The binder covers a largely helical surface of an Fe-S metabolism associated domain-containing protein, where acidic side chains surround an exposed phenylalanine and a lysine, an arginine and a short loop lie nearby.

Target sequence: MTYSKELSELIDEFQDIEDKMERLEMVFDLAEEVNLLPIEQWNDNTRVQGCQSEAHVRVEIVDSNVNFYSGADSKLVQGLMGILTMAIHGVDADMVLELTPEFATEMGILNSLSPSRSNGFRNMFDKVMKEIKLQV

Starting nanobody (VHH): QVQLVESGGGLVQPGGSLRLSCAASGFTLGDYGNYWVRQAPGKGPEWLSHMYARSDKTKYTDSVKGRFTISRDNAKNTLYLQMNSLKPDDTAVYYCVALPLSEDSVLYWGQGTQVTVSS

Predicted starting complex, target first:
């Protein structure tokens, strides 16, 4: 599995953390990494289905690289969006399409979240992958 | 009855220093994630610094690294922000924020203290 340099470094950082609550604090901080999708662009096409929070994503392919935009009404969900941003933004689309959500398991994030939040992350990931596939 | 009260703001010349305080009541501050956030007129909030719960671990945004220092005095239930080498661009309302370590994501915010950096 080939991860971007940014994702690889992030996985290593999270793996050094044994405390679940400290991992959640780091997730919260990663909300600042999102490329914000302004609320004016939130609509039925951008909405992530099956997420407890109001969550929206948009993907563009520019010069074979993924540009990922996102926003949510929950800072924790924005933190998860920040992680996905670090995983895929500016990364070659073909490389991104090989990615699975299991990197979040490797980070220990999914087992620090409720099943509902974990399912929301997987739904967001799946929507993003579908949108990338439609544009390649 | 959870409360965060910031103090220590004011007018200071460029190159000057200020120390902000945030006194917490109704909960133990060190059991929560603690943040300083600022908001300048017409701009969105900027999250400056994080001190982790039950830890001395800290993080800073690039714009304040080396100039600002977050600290916590658990005996006084108080969070601090030491701000050195202040610039006009640091002019903002500064907020203390506490993050409960739960998935509810409900943040506790102080009312803010004004910092003005001007000659």
């Amino acid at each position: 599995m080939t991860y971007s340099k940014e994702l690889s470094e992030l996985i290593d950082e999270f793996q050094d953390i044994e405390d679940k609550m400290e991992r959640l604090e780091m997730v919260f901080d990663l909300a600042e990494e999102v490329n914000l999708l302004p609320i004016e662009q939130w609509n039925d096409n951008t909405r992530v289905q099956g997420c407890q929070s109001e969550a929206h994503v948009r993907v563009e392919i520019v010069d074979s690289n993924v540009n990922f935009y996102s926003g949510a009404d929950s800072k924790l969900v924005q933190g998860l969006m920040g992680i996905l941003t670090m995983a895929i933004h500016g990364v070659d689309a073909d490389m991104v399409l090989e990615l699975t959500p299991e990197f979040a398991t490797e980070m220990g994030i999914l087992n620090s979240l409720s099943p509902s939040r974990s399912n929301g992350f997987r739904n967001m990931f799946d929507k993003v992958m579908k949108e990338i596939k439609l544009q390649v | 009855q959870v409360q965060l009260v910031e103090s220590g703001g004011g007018l200071v010349q460029p190159g000057g220093s200020l120390r902000l305080s945030c006194a917490a009541s109704g909960f133990t501050l060190g059991d929560y994630g603690n943040y300083w956030v600022r908001q300048a007129p017409g701009k969105g909030p900027e999250w400056l610094s994080h001190m982790y719960a039950r830890s001395d671990k800290t993080k800073y945004t690039d714009s304040v690294k080396g100039r600002f220092t977050i600290s916590r005095d658990n005996a006084k239930n108080t969070l601090y922000l030491q701000m050195n080498s202040l610039k006009p661009d640091d002019t903002a309302v500064y907020y203390c924020v506490a993050l409960p370590l739960s998935e509810d994501s409900v943040l506790y915010w102080g009312q803010g203290t004004q910092v003005t950096v001007s000659s």

Numbering is sequential along each chain and follows no antibody scheme. All structures and binding outcomes here were computed by a predictive model rather than measured.

At the start, the binder's CDR2 faced target Glu22, Glu25 and Asp29, and framework Trp47 rested against target Phe28, Glu32 and Lys75. CDR3 reached from target Met21 and Phe28 across to Ser114 and Arg117. This design was the first baseline.

## Candidate 1

Tyr35Lys replaced a CDR1 tyrosine that lay against target Phe28 and hydrogen-bonded to Asp29. Predicted binding was reduced, and the binder could not be placed reliably. A positive charge near the acidic helix apparently did not make up for the lost ring and hydroxyl.

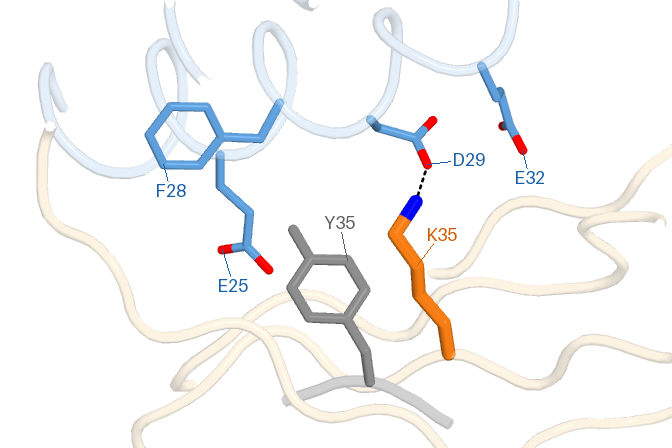
Tyr35Lys, with the old side chain in gray, the new one in orange, and target Glu25, Phe28, Asp29 and Glu32 in blue. Throughout, dashed lines are the polar contacts of just the one model drawn; the text follows the consensus of the predictions, so the two can differ.

## Candidate 2

Leu99Val shortened a CDR3 side chain in contact with target Phe28. The candidate underperformed badly in silico and had no dependable binding orientation. Valine may be too short to reach the phenylalanine well.

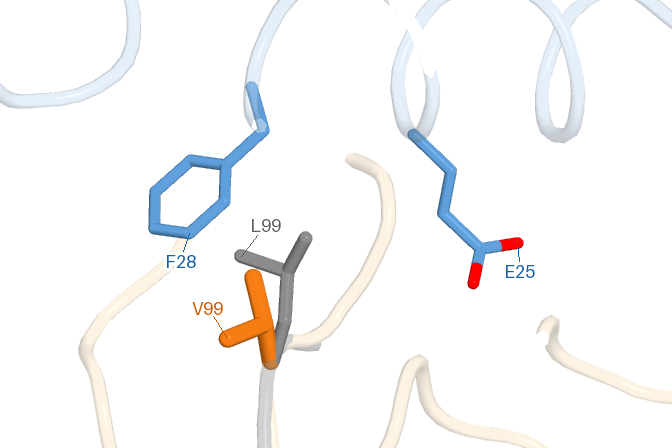
Leu99Val, overlaid on the baseline pose, with target Glu25 and Phe28.

## Candidate 3

Leu99Ile + Leu101Ile reshaped two CDR3 leucines, the first touching target Phe28 and the second Met21 and Glu25. Predicted binding was greatly improved, and this became the baseline.

Ile99 contacted target Phe28 and Lys75, while Ile101 spread across Met21, Leu24, Glu25 and Phe28. Binder Lys59 gained a salt bridge to target Asp29, and binder Leu107 left Phe28. Isoleucine keeps leucine's size but branches nearer the backbone, which probably fitted this hydrophobic patch better. Neither mutation was tested alone.

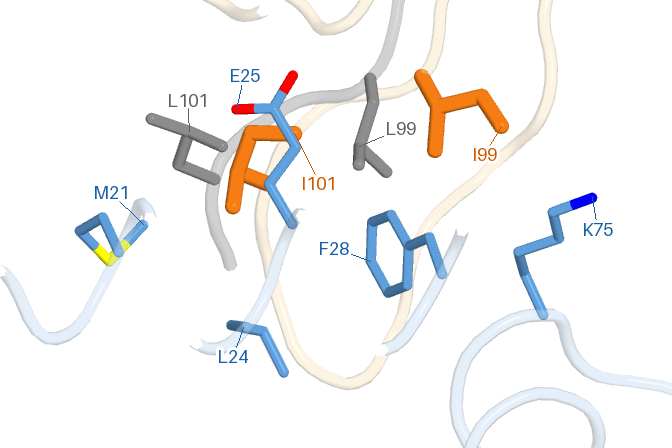
Leu99Ile + Leu101Ile with target Met21, Leu24, Glu25, Phe28 and Lys75.

## Candidate 4

Tyr52Asn + Ser102Gly + Glu103Ala shrank three side chains. Tyr52 had covered target Glu22, Glu25 and Met26 and hydrogen-bonded to Asp29, while Ser102 grazed target Leu24 and Phe28. Glu103 had nestled against target Leu76, Leu113, Ser114 and Arg117, with hydrogen bonds to the last two.

Predicted binding fell sharply, and no reliable complex emerged. Removing two well-connected side chains is the likely cause, although their contributions cannot be separated.

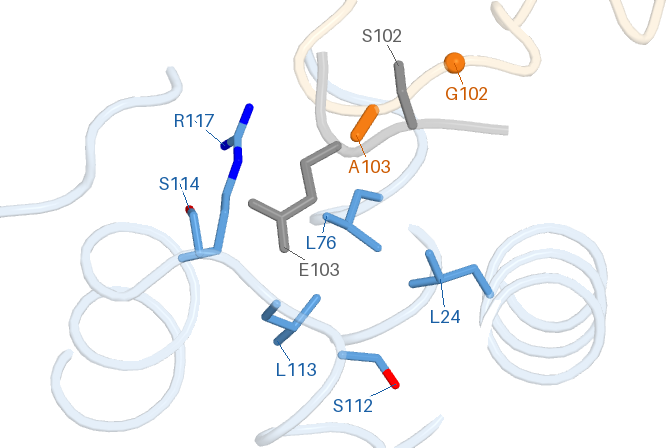
Ser102Gly + Glu103Ala with target Leu24, Leu76, Leu113, Ser114 and Arg117.

## Candidate 5

Gly33Arg + Pro100Phe + Ser102Gln enlarged three residues in faint contact with the target: Gly33 with Glu25, Pro100 with Phe28, and Ser102 with Leu24 and Phe28. The combination underperformed the baseline in silico by a wide margin.

Arg33 formed salt bridges with target Glu25 and Asp29, Gln102 touched target Met21, and Phe100 found no lasting partner. However, the binder shifted, separating its His50 from target Glu25 and its Trp47 from Glu32. The added bulk may have created contacts at the expense of a better overall fit.

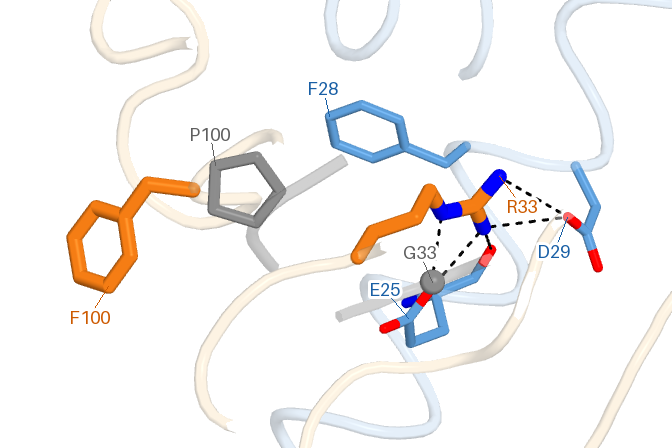
Gly33Arg + Pro100Phe with target Glu25, Phe28 and Asp29.

## Candidate 6

Ala53Gly + Lys57Asn + Ser105Gly altered CDR2 and CDR3. The Ala53 backbone had hydrogen-bonded to target Glu25, Lys57 had formed a salt bridge with target Glu22, and Ser105 had brushed target Phe28. Predicted binding was greatly reduced, leaving the binder's placement uncertain. The lost charge pair and the flexibility of two new glycines could both have contributed.

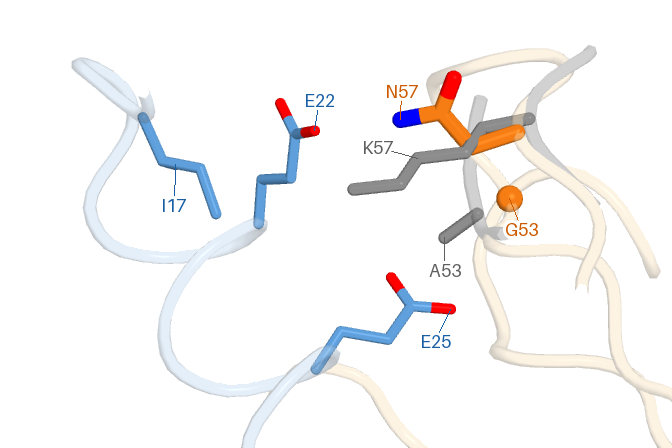
Ala53Gly + Lys57Asn, overlaid on the baseline pose, with target Ile17, Glu22 and Glu25.

## Candidate 7

Glu103Tyr replaced the glutamate that sat against target Leu76, Leu113 and Arg117 and hydrogen-bonded to both the side chain and backbone of Ser114. It underperformed severely in silico, with no trustworthy pose. A bulky phenol probably cannot reproduce the hydrogen bonds that a compact carboxylate accepts from this loop.

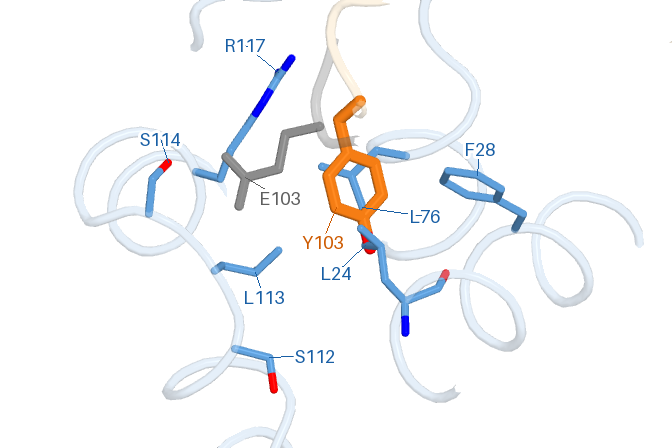
Glu103Tyr, overlaid on the baseline pose, with target Leu76, Leu113, Ser114 and Arg117.

## Candidate 8

Tyr52Trp + Ser102Thr enlarged the ring contacting target Glu22, Glu25, Met26 and Asp29, and added a methyl group to the serine beside Leu24 and Phe28. A large reduction in predicted binding followed, and the complex was poorly defined. The indole may have been awkward to accommodate, but there were no reliable contacts to establish this.

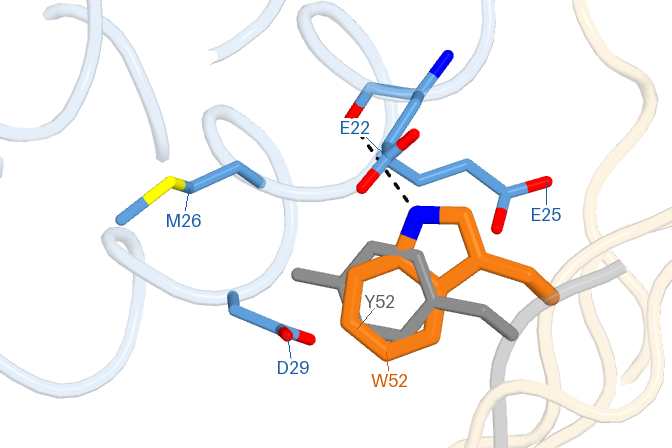
Tyr52Trp with target Glu22, Glu25, Met26 and Asp29.

## Candidate 9

Tyr35Arg changed a tyrosine that, in this baseline, only skimmed target Glu25, Phe28 and Asp29. Predicted binding dropped steeply, and the binder found no clear orientation. Together with the lysine result, this suggests that the position tolerates long cations poorly, perhaps because the ring supports neighboring binder residues.

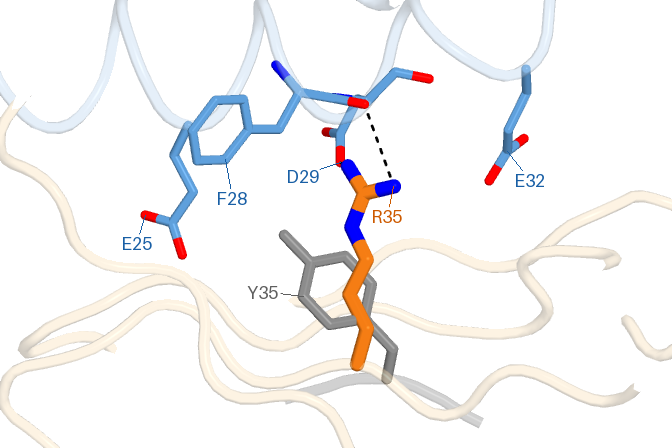
Tyr35Arg with target Glu25, Phe28, Asp29 and Glu32.

## Candidate 10

Leu107Glu put an acid at a CDR3 position that no longer had a consistent target contact. It outperformed the baseline in silico and was carried forward.

Glu107 formed a salt bridge with target Lys75. Binder Ser105 also settled against target Phe28 and hydrogen-bonded to the Lys75 backbone. A polar side chain probably suits the lysine's surroundings better than an idle leucine, and may have helped seat the loop.

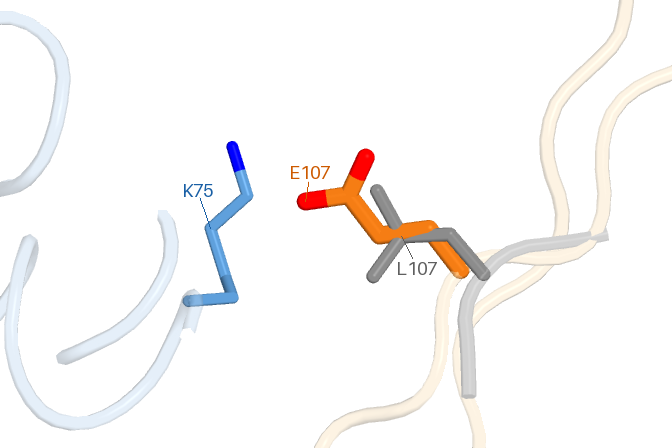
Leu107Glu with target Lys75.

## Candidate 11

His50Phe + Asp104Asn replaced a histidine hydrogen-bonded to target Glu25 and Asp29, and an aspartate in marginal contact with Arg117. Predicted binding was much reduced, with no dependable pose. Phenylalanine cannot donate hydrogen bonds to the two acids, a plausible explanation, though neutralizing Asp104 may also have mattered.

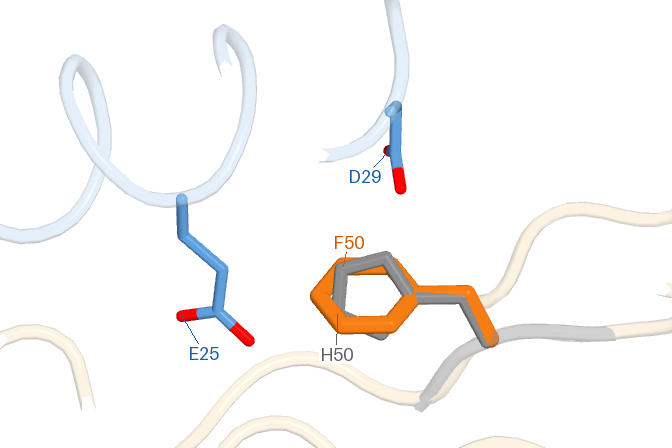
His50Phe, overlaid on the baseline pose, with target Glu25 and Asp29.

## Candidate 12

Gly33Ser + Ser102Asp + Glu107Leu changed the glycine near target Glu25, the serine near Leu24 and Phe28, and the glutamate paired with Lys75. In silico, this candidate underperformed heavily.

Ser33 hydrogen-bonded to target Glu25 and touched Phe28, but Asp102 and Leu107 made no stable contacts. The binder moved, and its Lys57 lost the salt bridge to target Glu22. Restoring leucine probably explains part of the loss, and a side chain at position 33 may again have displaced the binder.

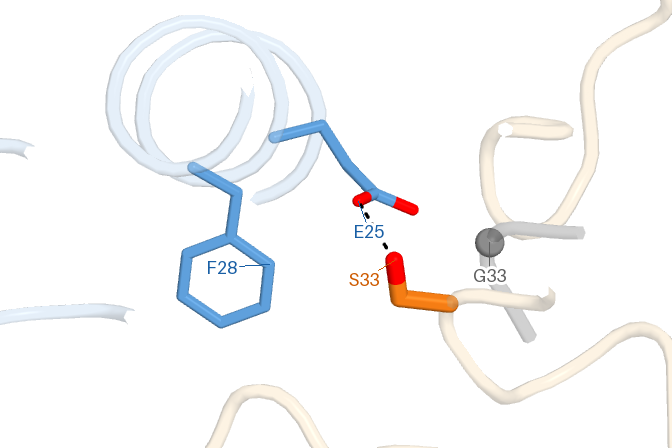
Gly33Ser with target Glu25 and Phe28.

## Candidate 13

Pro100Glu replaced a CDR3 proline that scarcely reached target Phe28. Predicted binding was essentially unchanged, so the baseline stayed.

Glu100 was equally peripheral. Binder Asp104 gained a salt bridge to target Arg117, while binder Ile99 and Ser105 lost contacts with target Lys75. These changes may have offset each other.

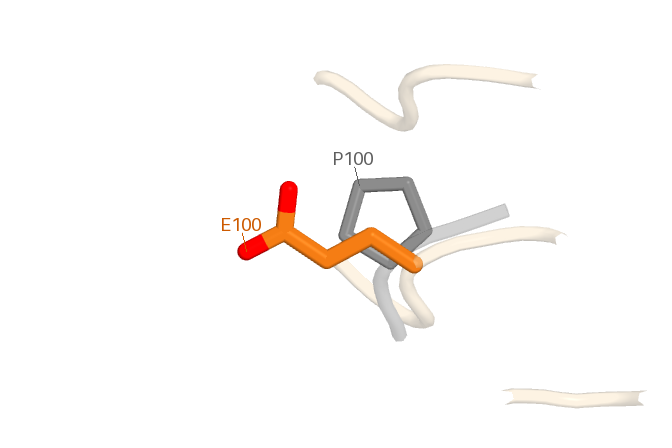
Pro100Glu, with no target residue close enough to be drawn.

## Candidate 14

Tyr52Trp + Ile101Val enlarged the ring on target Glu22, Glu25, Met26 and Asp29, and trimmed the isoleucine on Met21, Leu24, Glu25 and Phe28. Predicted binding was reduced.

Trp52 kept the tyrosine's contacts, but Val101 no longer reached target Phe28. Binder Lys57 and Lys59 lost their salt bridges to target Glu22 and Asp29. Thinner hydrophobic packing or a disturbed CDR2 could account for the result.

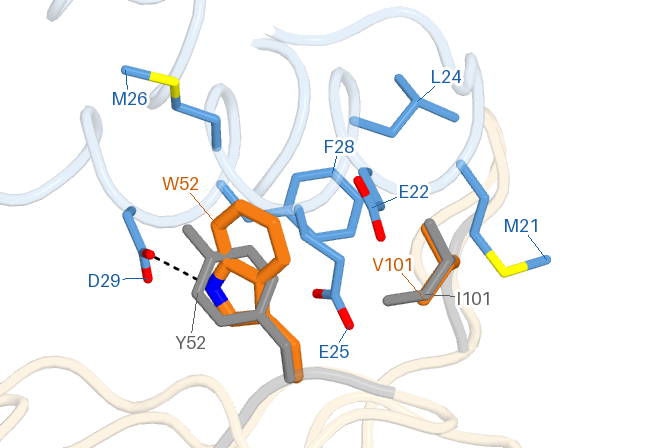
Tyr52Trp + Ile101Val with target Met21, Glu22, Leu24, Glu25, Met26, Phe28 and Asp29.

## Candidate 15

Pro100Glu + Ser102Thr + Glu107Gln changed two residues at the fringe of target Phe28, the second also near Leu24, and neutralized the partner of target Lys75. The candidate outperformed the baseline in silico and replaced it.

Glu100 and Thr102 remained peripheral, and Gln107 only grazed target Lys75, so that salt bridge was evidently dispensable here. Binder Glu103 gained packing against target Ser114. These contacts do not clearly explain the improvement.

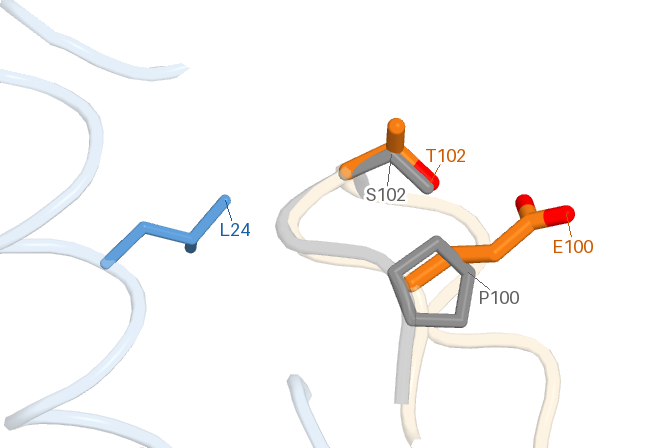
Pro100Glu + Ser102Thr with target Leu24.

## The resulting design

Candidate 15 was the best overall, with predicted binding greatly improved over the start. It carried Leu99Ile + Pro100Glu + Leu101Ile + Ser102Thr + Leu107Gln, and its interface was modelled with confidence.

Final sequence: QVQLVESGGGLVQPGGSLRLSCAASGFTLGDYGNYWVRQAPGKGPEWLSHMYARSDKTKYTDSVKGRFTISRDNAKNTLYLQMNSLKPDDTAVYYCVAIEITEDSVQYWGQGTQVTVSS

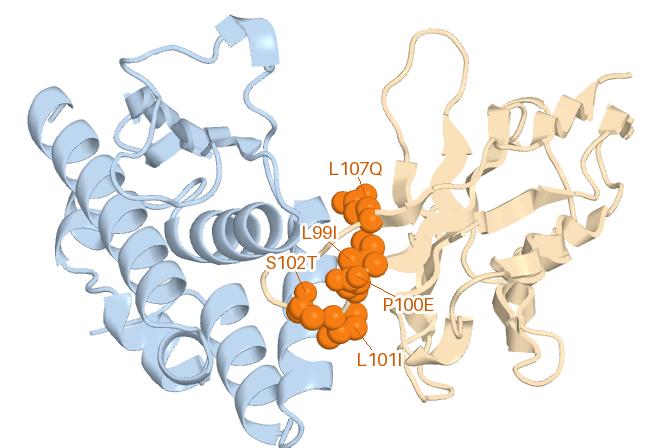
The final complex, with the target in pale blue, the binder in pale orange, and side chains that differ from the start as orange spheres.

## What this target wants

The predictions favor isoleucines at binder positions 99 and 101, together covering target Met21, Leu24 and Phe28. Along the acidic helix they favor hydrogen-bond donors and well-placed cations: binder His50 and Tyr52 against target Glu25 and Asp29, and binder Lys57 and Lys59 paired with target Glu22 and Asp29. Framework Trp47, never varied, supplied a broad ring against target Glu32 and Lys75.

Elsewhere in CDR3, they favor glutamate at 103 for the target's Ser114 loop and a polar residue at 107. In the final model, binder Asp104 paired with target Arg117, and the small Ser105 hydrogen-bonded to the backbone of target Lys75 and Leu76.

Single mutations argue against lysine or arginine in place of binder Tyr35, valine at 99 and tyrosine at 103. Replacing binder Gly33 or His50, or putting tryptophan at 52, also appeared unfavorable, though only in combinations. Above all, the predictions favor preserving the binding orientation, since new contacts did not rescue the candidates in which it shifted.